Reshaping a minibinder against ApaG

The starting design is a helical minibinder of 80 residues: DEEEKKVDEAVERFLRNEDEVKKLYKELKKLNFKDFQKKIEEYVGVDADKFFAELYKYVANIKNASKKAFLLRFALFFPH

It sits against the target, protein ApaG from Methylorubrum extorquens: MYKAETRGIMVTVEPRFVEEESSPGESRYFFAYTVEIVNNGSEQVQLRSRHWRIIDGRGACQEVRGAGVVGKQPVLEPGESFSYTSGCPLTTPDGLMAGSYTMSTIGGESFEAEIPAFSLDSPHLRRVVH

Backbone model:
């Protein structure tokens, strides 16, 4: 379980390997990750957009930017939380994800809430030390 | 606006073409994320992020459990 907190906004990520959507013999590795966002601050925020950096086991980097998450731009009062699950397909048995959410306050200020960097690990990674 | 209407139309076409979409899924799930994004955009003709954001809204209202589950699996391949 991975955590980061920015201005009272706690982001928790739990990644997992999804065997039934993967085929290691065909270099297909599918990971799901569940995100929980908790507003431990004193002011209402709204998630406006997301930014992901995805690095595969070969070091190739991709980025995803988009409005909201899973079709929503949740509004969080102090003490409220929002959770969702999404996925990341890789052609390597491991990888890394990191990023941020753009949040806005009632007053119109924007800030970036950190998404903790987390590893995507499969049981099919063969460690051969040479 | 015009872009929003175009995205709505793309989602409606996607939902109507079940057999073609199932074939597409089998091909797309073999790809890394970059190639997945490129192929889905070529097929639907709109930005992948906007497409999937709108698709999630349609899927929320789908009553057929099997169809809903398939579309959610498809949507999970695009990171949110």
């Amino acid at each position: 379980m991975y955590k980061a907190e920015t201005r009272g906004i706690m982001v928790t990520v739990e990644p997992r390997f999804v065997e039934e959507e993967s085929s290691p013999g065909e270099s297909r590795y599918f990971f799901a990750y569940t995100v929980e966002i908790v507003n431990n601050g004193s002011e209402q925020v709204q998630l406006r957009s997301r930014h992901w950096r995805i690095i595969d086991g070969r070091g190739a980097c991709q980025e995803v930017r988009g409005a909201g998450v899973v079709g929503k731009q949740p509004v969080l009062e102090p003490g409220e939380s929002f959770s969702y699950t999404s996925g990341c397909p890789l052609t390597t048995p491991d990888g890394l994800m990191a990023g941020s959410y753009t949040m806005s306050t009632i007053g119109g200020e924007s800030f970036e809430a950190e998404i903790p960097a987390f590893s995507l690990d499969s049981p099919h990674l063969r460690r051969v030390v040479h | 606006d015009e872009e929003e209407k175009k995205v709505d139309e793309a989602v409606e076409r996607f939902l109507r073409n079940e057999d073609e979409v199932k074939k597409l899924y089998k091909e797309l799930k073999k790809l890394n994320f970059k190639d997945f994004q490129k192929k889905i955009e070529e097929y639907v003709g709109v930005d992948a992020d906007k497409f999937f954001a709108e698709l999630y809204k349609y899927v929320a209202n789908i009553k057929n459990a099997s169809k809903k589950a398939f579309l959610l699996r498809f949507a999970l391949f695009f990171p949110h």

All structures here are computational predictions, and the binding outcomes are computed from their interfaces rather than measured.

The binder lies across the target's strands and neighboring loops. Its second helix meets the target's Glu21 and Arg28, its third places Phe33 against the target's Gln62 and Val64, and its fourth pairs Asp49 with the target's Arg50. The binder's last helix and tail, from Arg73 to His80, run from the target's Glu21 past Phe30 and Ser86 to Val70. Each candidate is built on the working design, the best so far, and compared with it. Changes always refer to binder residues.

What happens when Lys34Trp in the third helix is combined with Pro79Gln in the tail? The candidate is far less likely to bind, by the model, and both changes are dropped. Lys34 only grazes the target's Gln62, whereas Pro79 nestles against the target's Ile54, Val64 and Cys88 and hydrogen-bonds through its backbone to Arg50. The candidate cannot be placed reliably, and the loss cannot be assigned to either change alone.

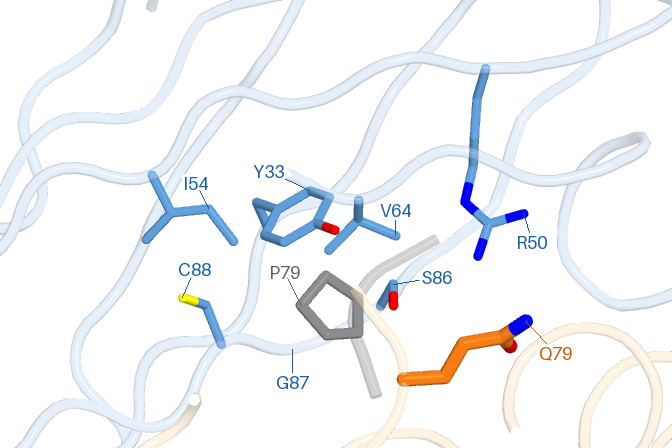
Pro79Gln overlaid on the earlier pose near the target's Ile54, Val64 and Cys88, with the old side chain gray, the new one orange and target residues blue. Here and below, any dashes link polar atoms that lie close in one sampled model; a bond that most other predictions lack is treated as absent in the text.

How does Phe78Arg, also in the tail, fare? The calculation strongly disfavors it. Phe78 rests on the target's Val64, and with arginine no dependable binding arrangement emerges. A positive charge is probably a poor substitute for an aromatic ring beside a nonpolar valine.

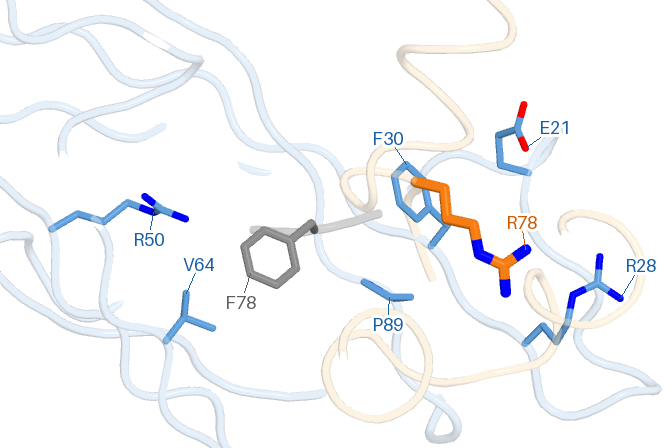
Phe78Arg overlaid on the earlier pose, with the target's Arg50, Val64 and Pro89.

What does Pro79Ile do? Binding is predicted to be much weaker, and the binder's position becomes uncertain. Isoleucine is hydrophobic enough for the target's Ile54 and Val64, so the likelier trouble is shape: proline's compact ring restricts the backbone and may hold the tail in its binding conformation.

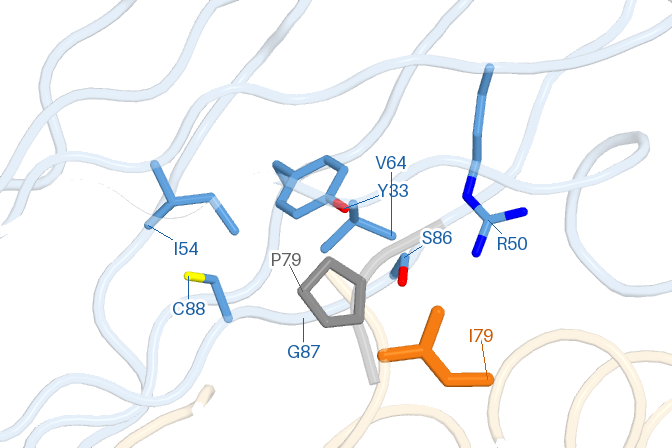
Pro79Ile overlaid on the earlier pose, with the target's Arg50, Ile54, Val64 and Cys88.

What about Lys34Glu together with Lys50Glu in the fourth helix? Predicted binding is about the same, so the working design stays. Glu34 lies more fully against the target's Gln62 than lysine does, while binder position 50 has no lasting contact with either side chain. Neither charge appears to matter much.

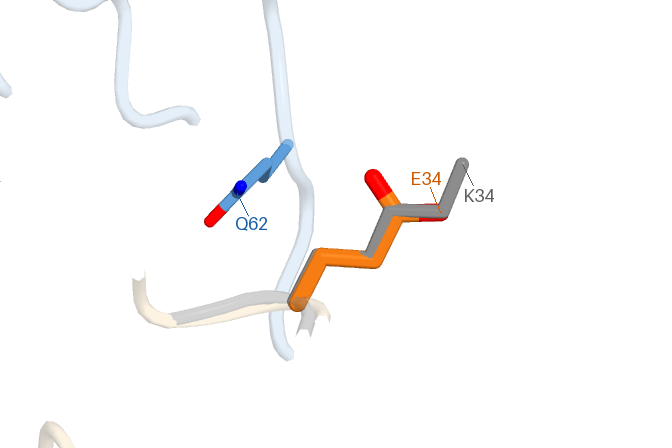
Lys34Glu beside the target's Gln62.

How does the fourth helix take Asp49Ser? The candidate is less likely to bind, by the model, and is set aside. Asp49 forms a salt bridge with the target's Arg50, touches Gly66 and hydrogen-bonds to the backbone of Ala67. The serine version has no trustworthy placement, plausibly because a short, neutral side chain cannot replace that charge pair.

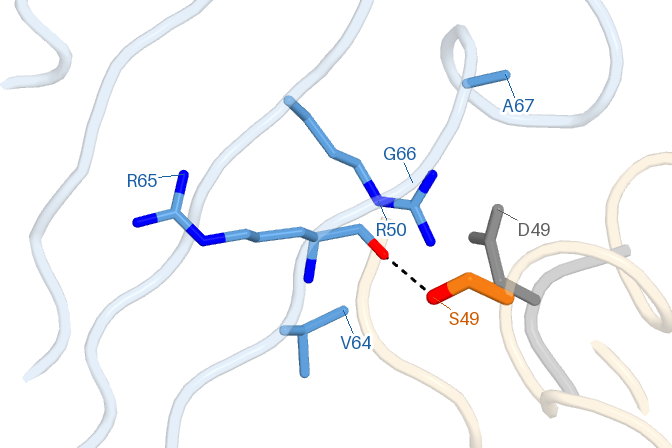
Asp49Ser with the target's Arg50, Gly66 and Ala67.

What comes of Pro79Tyr? It is heavily disfavored by the calculation, which finds no convincing way to seat the binder. Tyrosine gives up proline's backbone constraint and may be too bulky for the space beside the target's Val64 and Cys88.

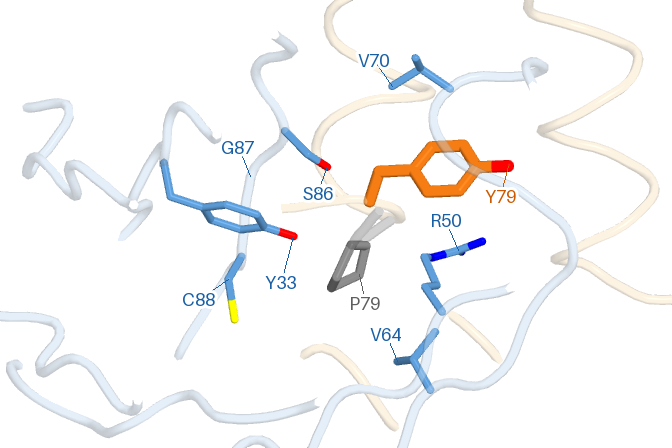
Pro79Tyr overlaid on the earlier pose, with the target's Arg50, Val64 and Cys88.

And Pro79Leu? This candidate is predicted to bind far more weakly, with its placement unresolved. Branched and aromatic replacements have now both fallen short, suggesting that proline's geometry matters more than hydrophobicity alone on this patch of the target.

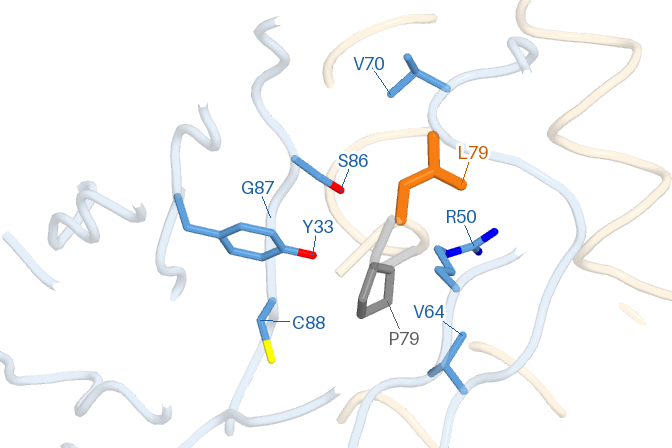
Pro79Leu overlaid on the earlier pose, with the target's Arg50, Val64 and Cys88.

What is the effect of Tyr56His in the fourth helix? The calculation favors it, and it joins the working design. Histidine keeps tyrosine's contact with the target's Val70, and the binder's neighboring Lys57 now reaches the target's Gly71. The smaller ring may let the helix settle closer to this loop.

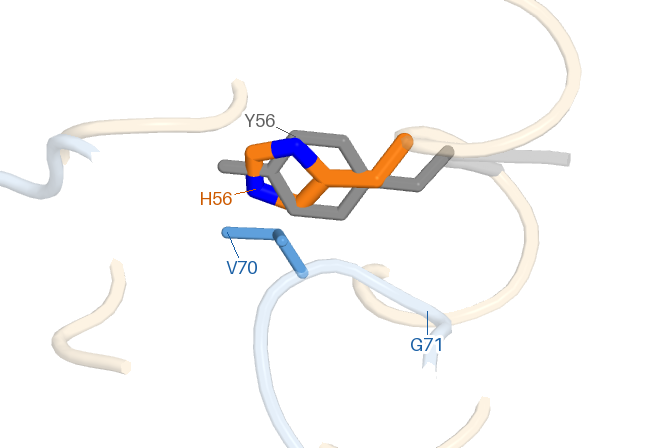
Tyr56His beside the target's Val70 and Gly71.

How does Lys57Phe, next door, compare? Predicted binding weakens, so lysine stays. Its contact with the target's Gly71 disappears, and phenylalanine finds no consistent partner. A flexible chain can probably follow the loop's surface where a rigid ring cannot.

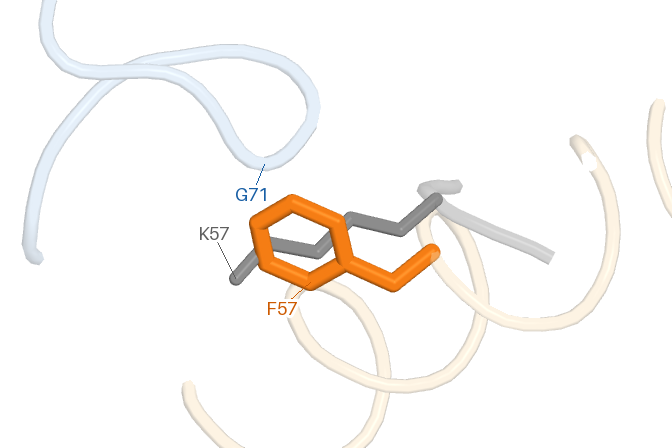
Lys57Phe near the target's Gly71.

What does Lys34Met bring? By the model, binding is about as likely as before, and the change is not kept. In the working design Lys34 now lies against the target's Gln62, and methionine does the same, so the contact seems not to need a charge.

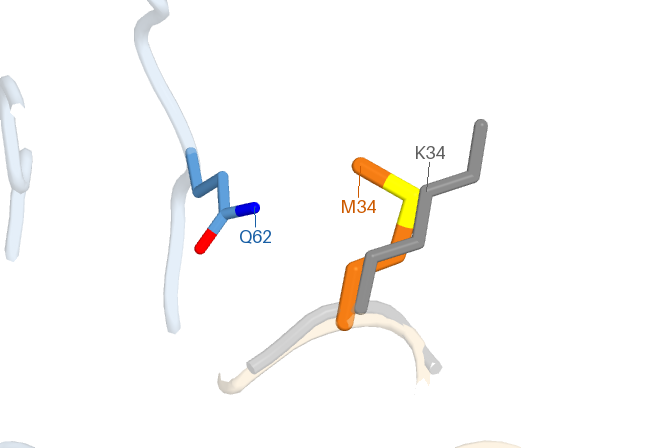
Lys34Met beside the target's Gln62.

What follows from Leu76Asp in the last helix together with Phe78Gln? The pair is predicted to bind much more weakly and is discarded. Leu76 leans on the target's Ser86 and shares a backbone hydrogen bond with Gly87, but Asp76 keeps neither. Gln78 still meets the target's Val64. The binder's Phe33 gains contacts, while its second helix loses several with the target's Glu21 and Arg28. Making both positions polar seems to shift the binder, though their separate shares are unknown.

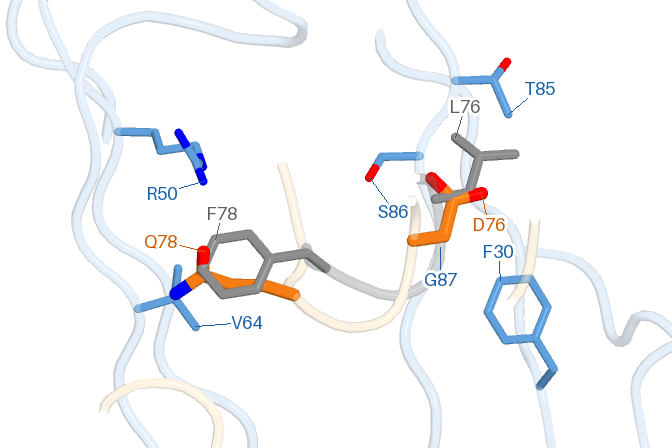
Leu76Asp and Phe78Gln with the target's Val64, Ser86 and Gly87.

Where does Lys34Leu leave things? The calculation sees little difference, and lysine remains. Leucine only brushes the target's Gln62, while the binder's His80 picks up a contact with the target's Val69. Position 34 looks tolerant of varied chemistry.

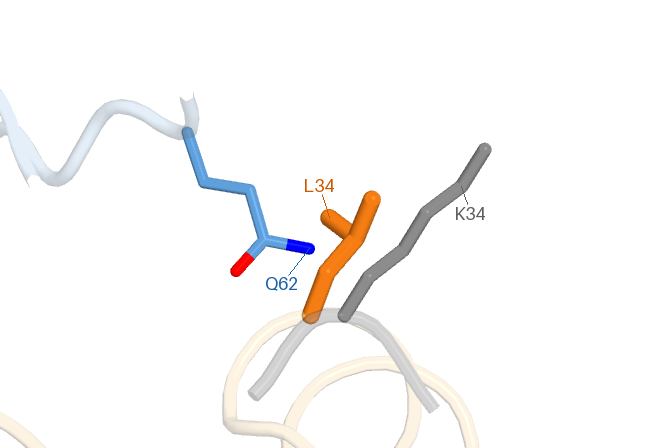
Lys34Leu beside the target's Gln62.

What about His80Gln, at the very end of the chain? Tighter binding is predicted, and the change is carried forward. The residue's backbone still hydrogen-bonds to the target's Tyr33, Trp52, Tyr84 and Ser86. Like histidine, glutamine touches the target's Arg50 and Val70 and bonds to the Val70 backbone, but it also fits against Tyr84 and Ser86. Its flexible amide side chain probably fills this site better while preserving the polar network.

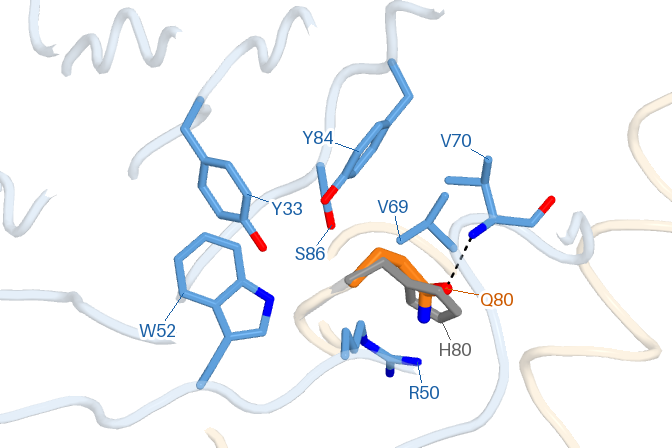
His80Gln among the target's Tyr33, Arg50, Trp52, Val70, Tyr84 and Ser86.

How does Phe33Thr in the third helix fare? The model makes it less likely to bind, so it is left behind. Phenylalanine covers the target's Gln62 and Val64. Threonine touches Ile54 and makes a backbone hydrogen bond to Gln62, which the binder's Asn32 now also meets, but the Val64 contact is gone. The new contacts apparently do not repay the lost nonpolar surface.

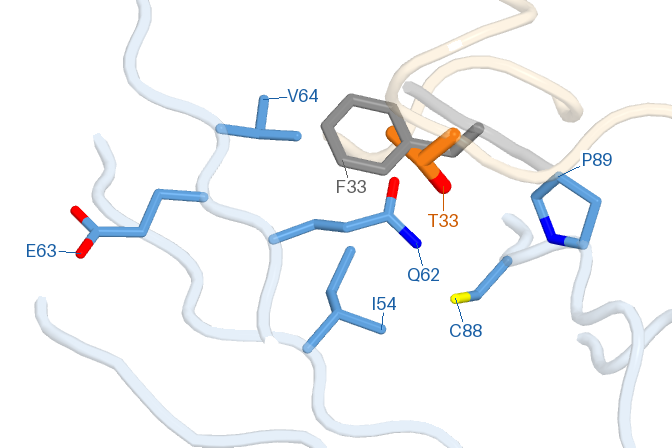
Phe33Thr with the target's Ile54, Gln62 and Val64.

What if Phe33Thr comes with Asp49Glu? This pair is disfavored by the calculation and is not adopted. Thr33 behaves as before. Glu49 keeps the salt bridge to the target's Arg50 and the contact with Gly66 but loses the bond to Ala67, perhaps because it is longer. The binder's Arg73 also fits less closely against the target's Glu21. Since Phe33Thr is unfavorable by itself, glutamate's own effect is unclear.

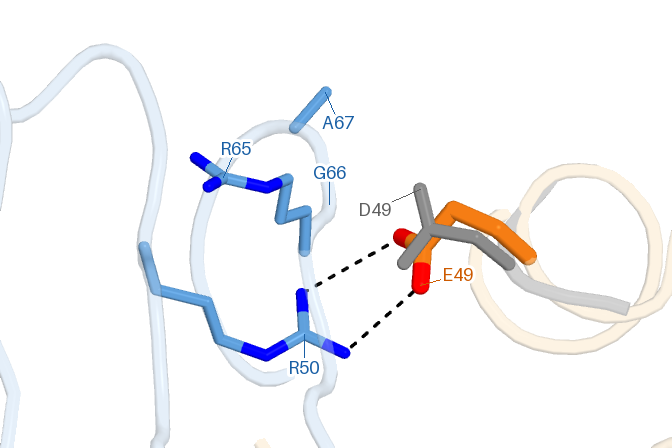
Asp49Glu with the target's Arg50, Gly66 and Ala67.

What results from Lys29Arg in the second helix together with Phe33Trp? The candidate is predicted to bind much more tightly and becomes the working design. Arg29, like lysine, sits near the target's positively charged Arg28, but it adds a salt bridge to Glu21 and a backbone hydrogen bond to Arg28. Trp33 extends phenylalanine's footprint to the target's Ile54, Glu63 and Pro89, with a backbone hydrogen bond to Pro89, and the binder's Asn32 now meets the target's Leu90. Both the charge pair and the broader ring plausibly help, but neither is tested alone.

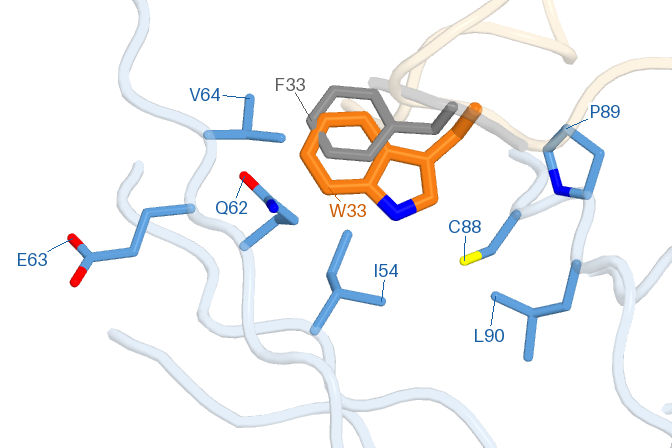
Phe33Trp with the target's Ile54, Gln62, Glu63, Val64 and Pro89.

What do Trp33Leu and Phe78Val do together? Binding becomes less likely, by the model, and both are rejected. Leu33 only skims the patch that tryptophan covers, and Val78 makes faint contact with the target's Val64 and nearby residues. Despite small gains elsewhere, the binder's Tyr25, Lys30 and Asn32 lose contacts. Shrinking both aromatic residues probably leaves the interface too loosely filled.

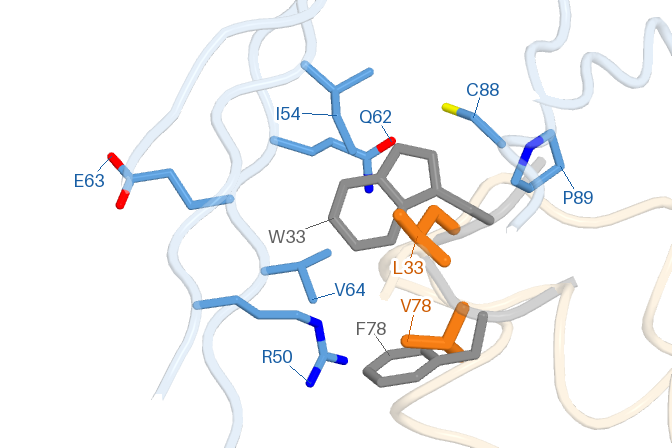
Trp33Leu and Phe78Val with the target's Ile54, Gln62, Val64 and Pro89.

What about His56Tyr with Phe77Arg in the last helix? Weaker binding is predicted, and the working design stands. Tyr56 still touches the target's Val70, and Arg77 still touches Phe30 and Pro89. However, the binder's Lys57 leaves the target's Gly71, and its Tyr25 and Arg73 loosen their hold on Glu21. Undoing the favorable histidine may explain part of the loss, and a charge on a nonpolar patch may add to it.

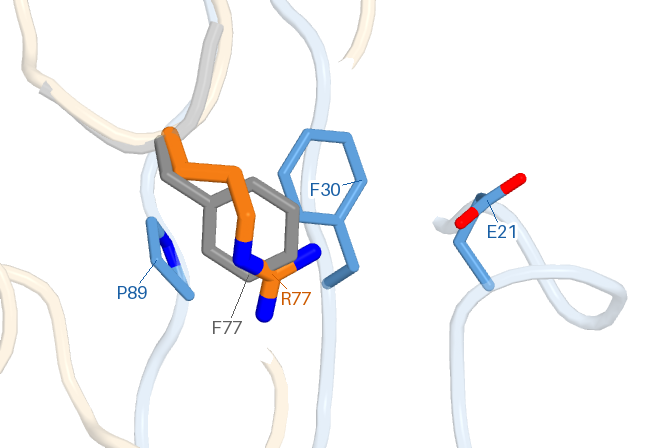
Phe77Arg with the target's Glu21, Phe30 and Pro89.

How does Trp33Leu fare alongside Leu76Met? The calculation rates the pair about level with the working design, which is retained. Leu33 keeps only the target's Gln62 and Pro89, and the binder's Arg29 loses its salt bridge. Met76 preserves leucine's interactions and adds contact with the target's Phe30 and Gly87. Methionine's reach may offset the smaller residue at 33, so tryptophan does not appear indispensable.

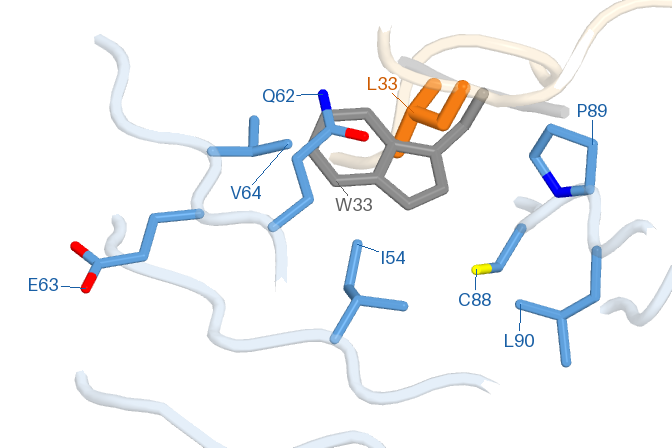
Trp33Leu with the target's Ile54, Gln62, Val64 and Pro89.

The best design overall carries Lys29Arg, Phe33Trp, Tyr56His and His80Gln. Its modelled interface is confident, and it is predicted to bind far more tightly than the starting design: DEEEKKVDEAVERFLRNEDEVKKLYKELRKLNWKDFQKKIEEYVGVDADKFFAELHKYVANIKNASKKAFLLRFALFFPQ

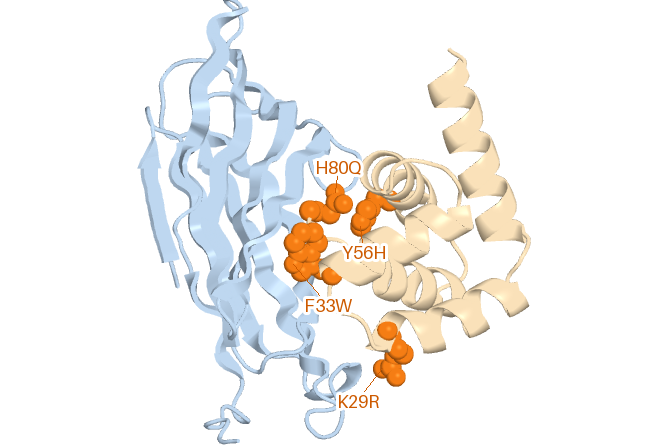
The final complex, with the target pale blue, the binder pale orange and the side chains that differ from the start as orange spheres.

Against this target, the predictions favor a closely fitted binder tail. That means proline at 79 against the target's Ile54 and Val64, an aromatic ring at 78, and a terminal glutamine at 80 whose backbone bonds to the target's Tyr33, Trp52, Tyr84 and Ser86. Just before it, they favor nonpolar residues at binder positions 76 and 77, facing the target's Ser86, Phe30 and Pro89, although the evidence there comes from paired changes.

Elsewhere on the binder, they favor a large hydrophobic residue at 33, with tryptophan doing best in company with Arg29, which joins Arg73 in pairing with the target's Glu21. Asp49 suits the target's Arg50, and His56 and Lys57 suit its Val70 and Gly71. Binder position 34 tolerates several side chains, and position 50 appears to matter little. The predictions argue against replacing Pro79, putting charge at 76 to 78, removing the acid at 49, placing phenylalanine at 57, or shrinking position 33 to threonine.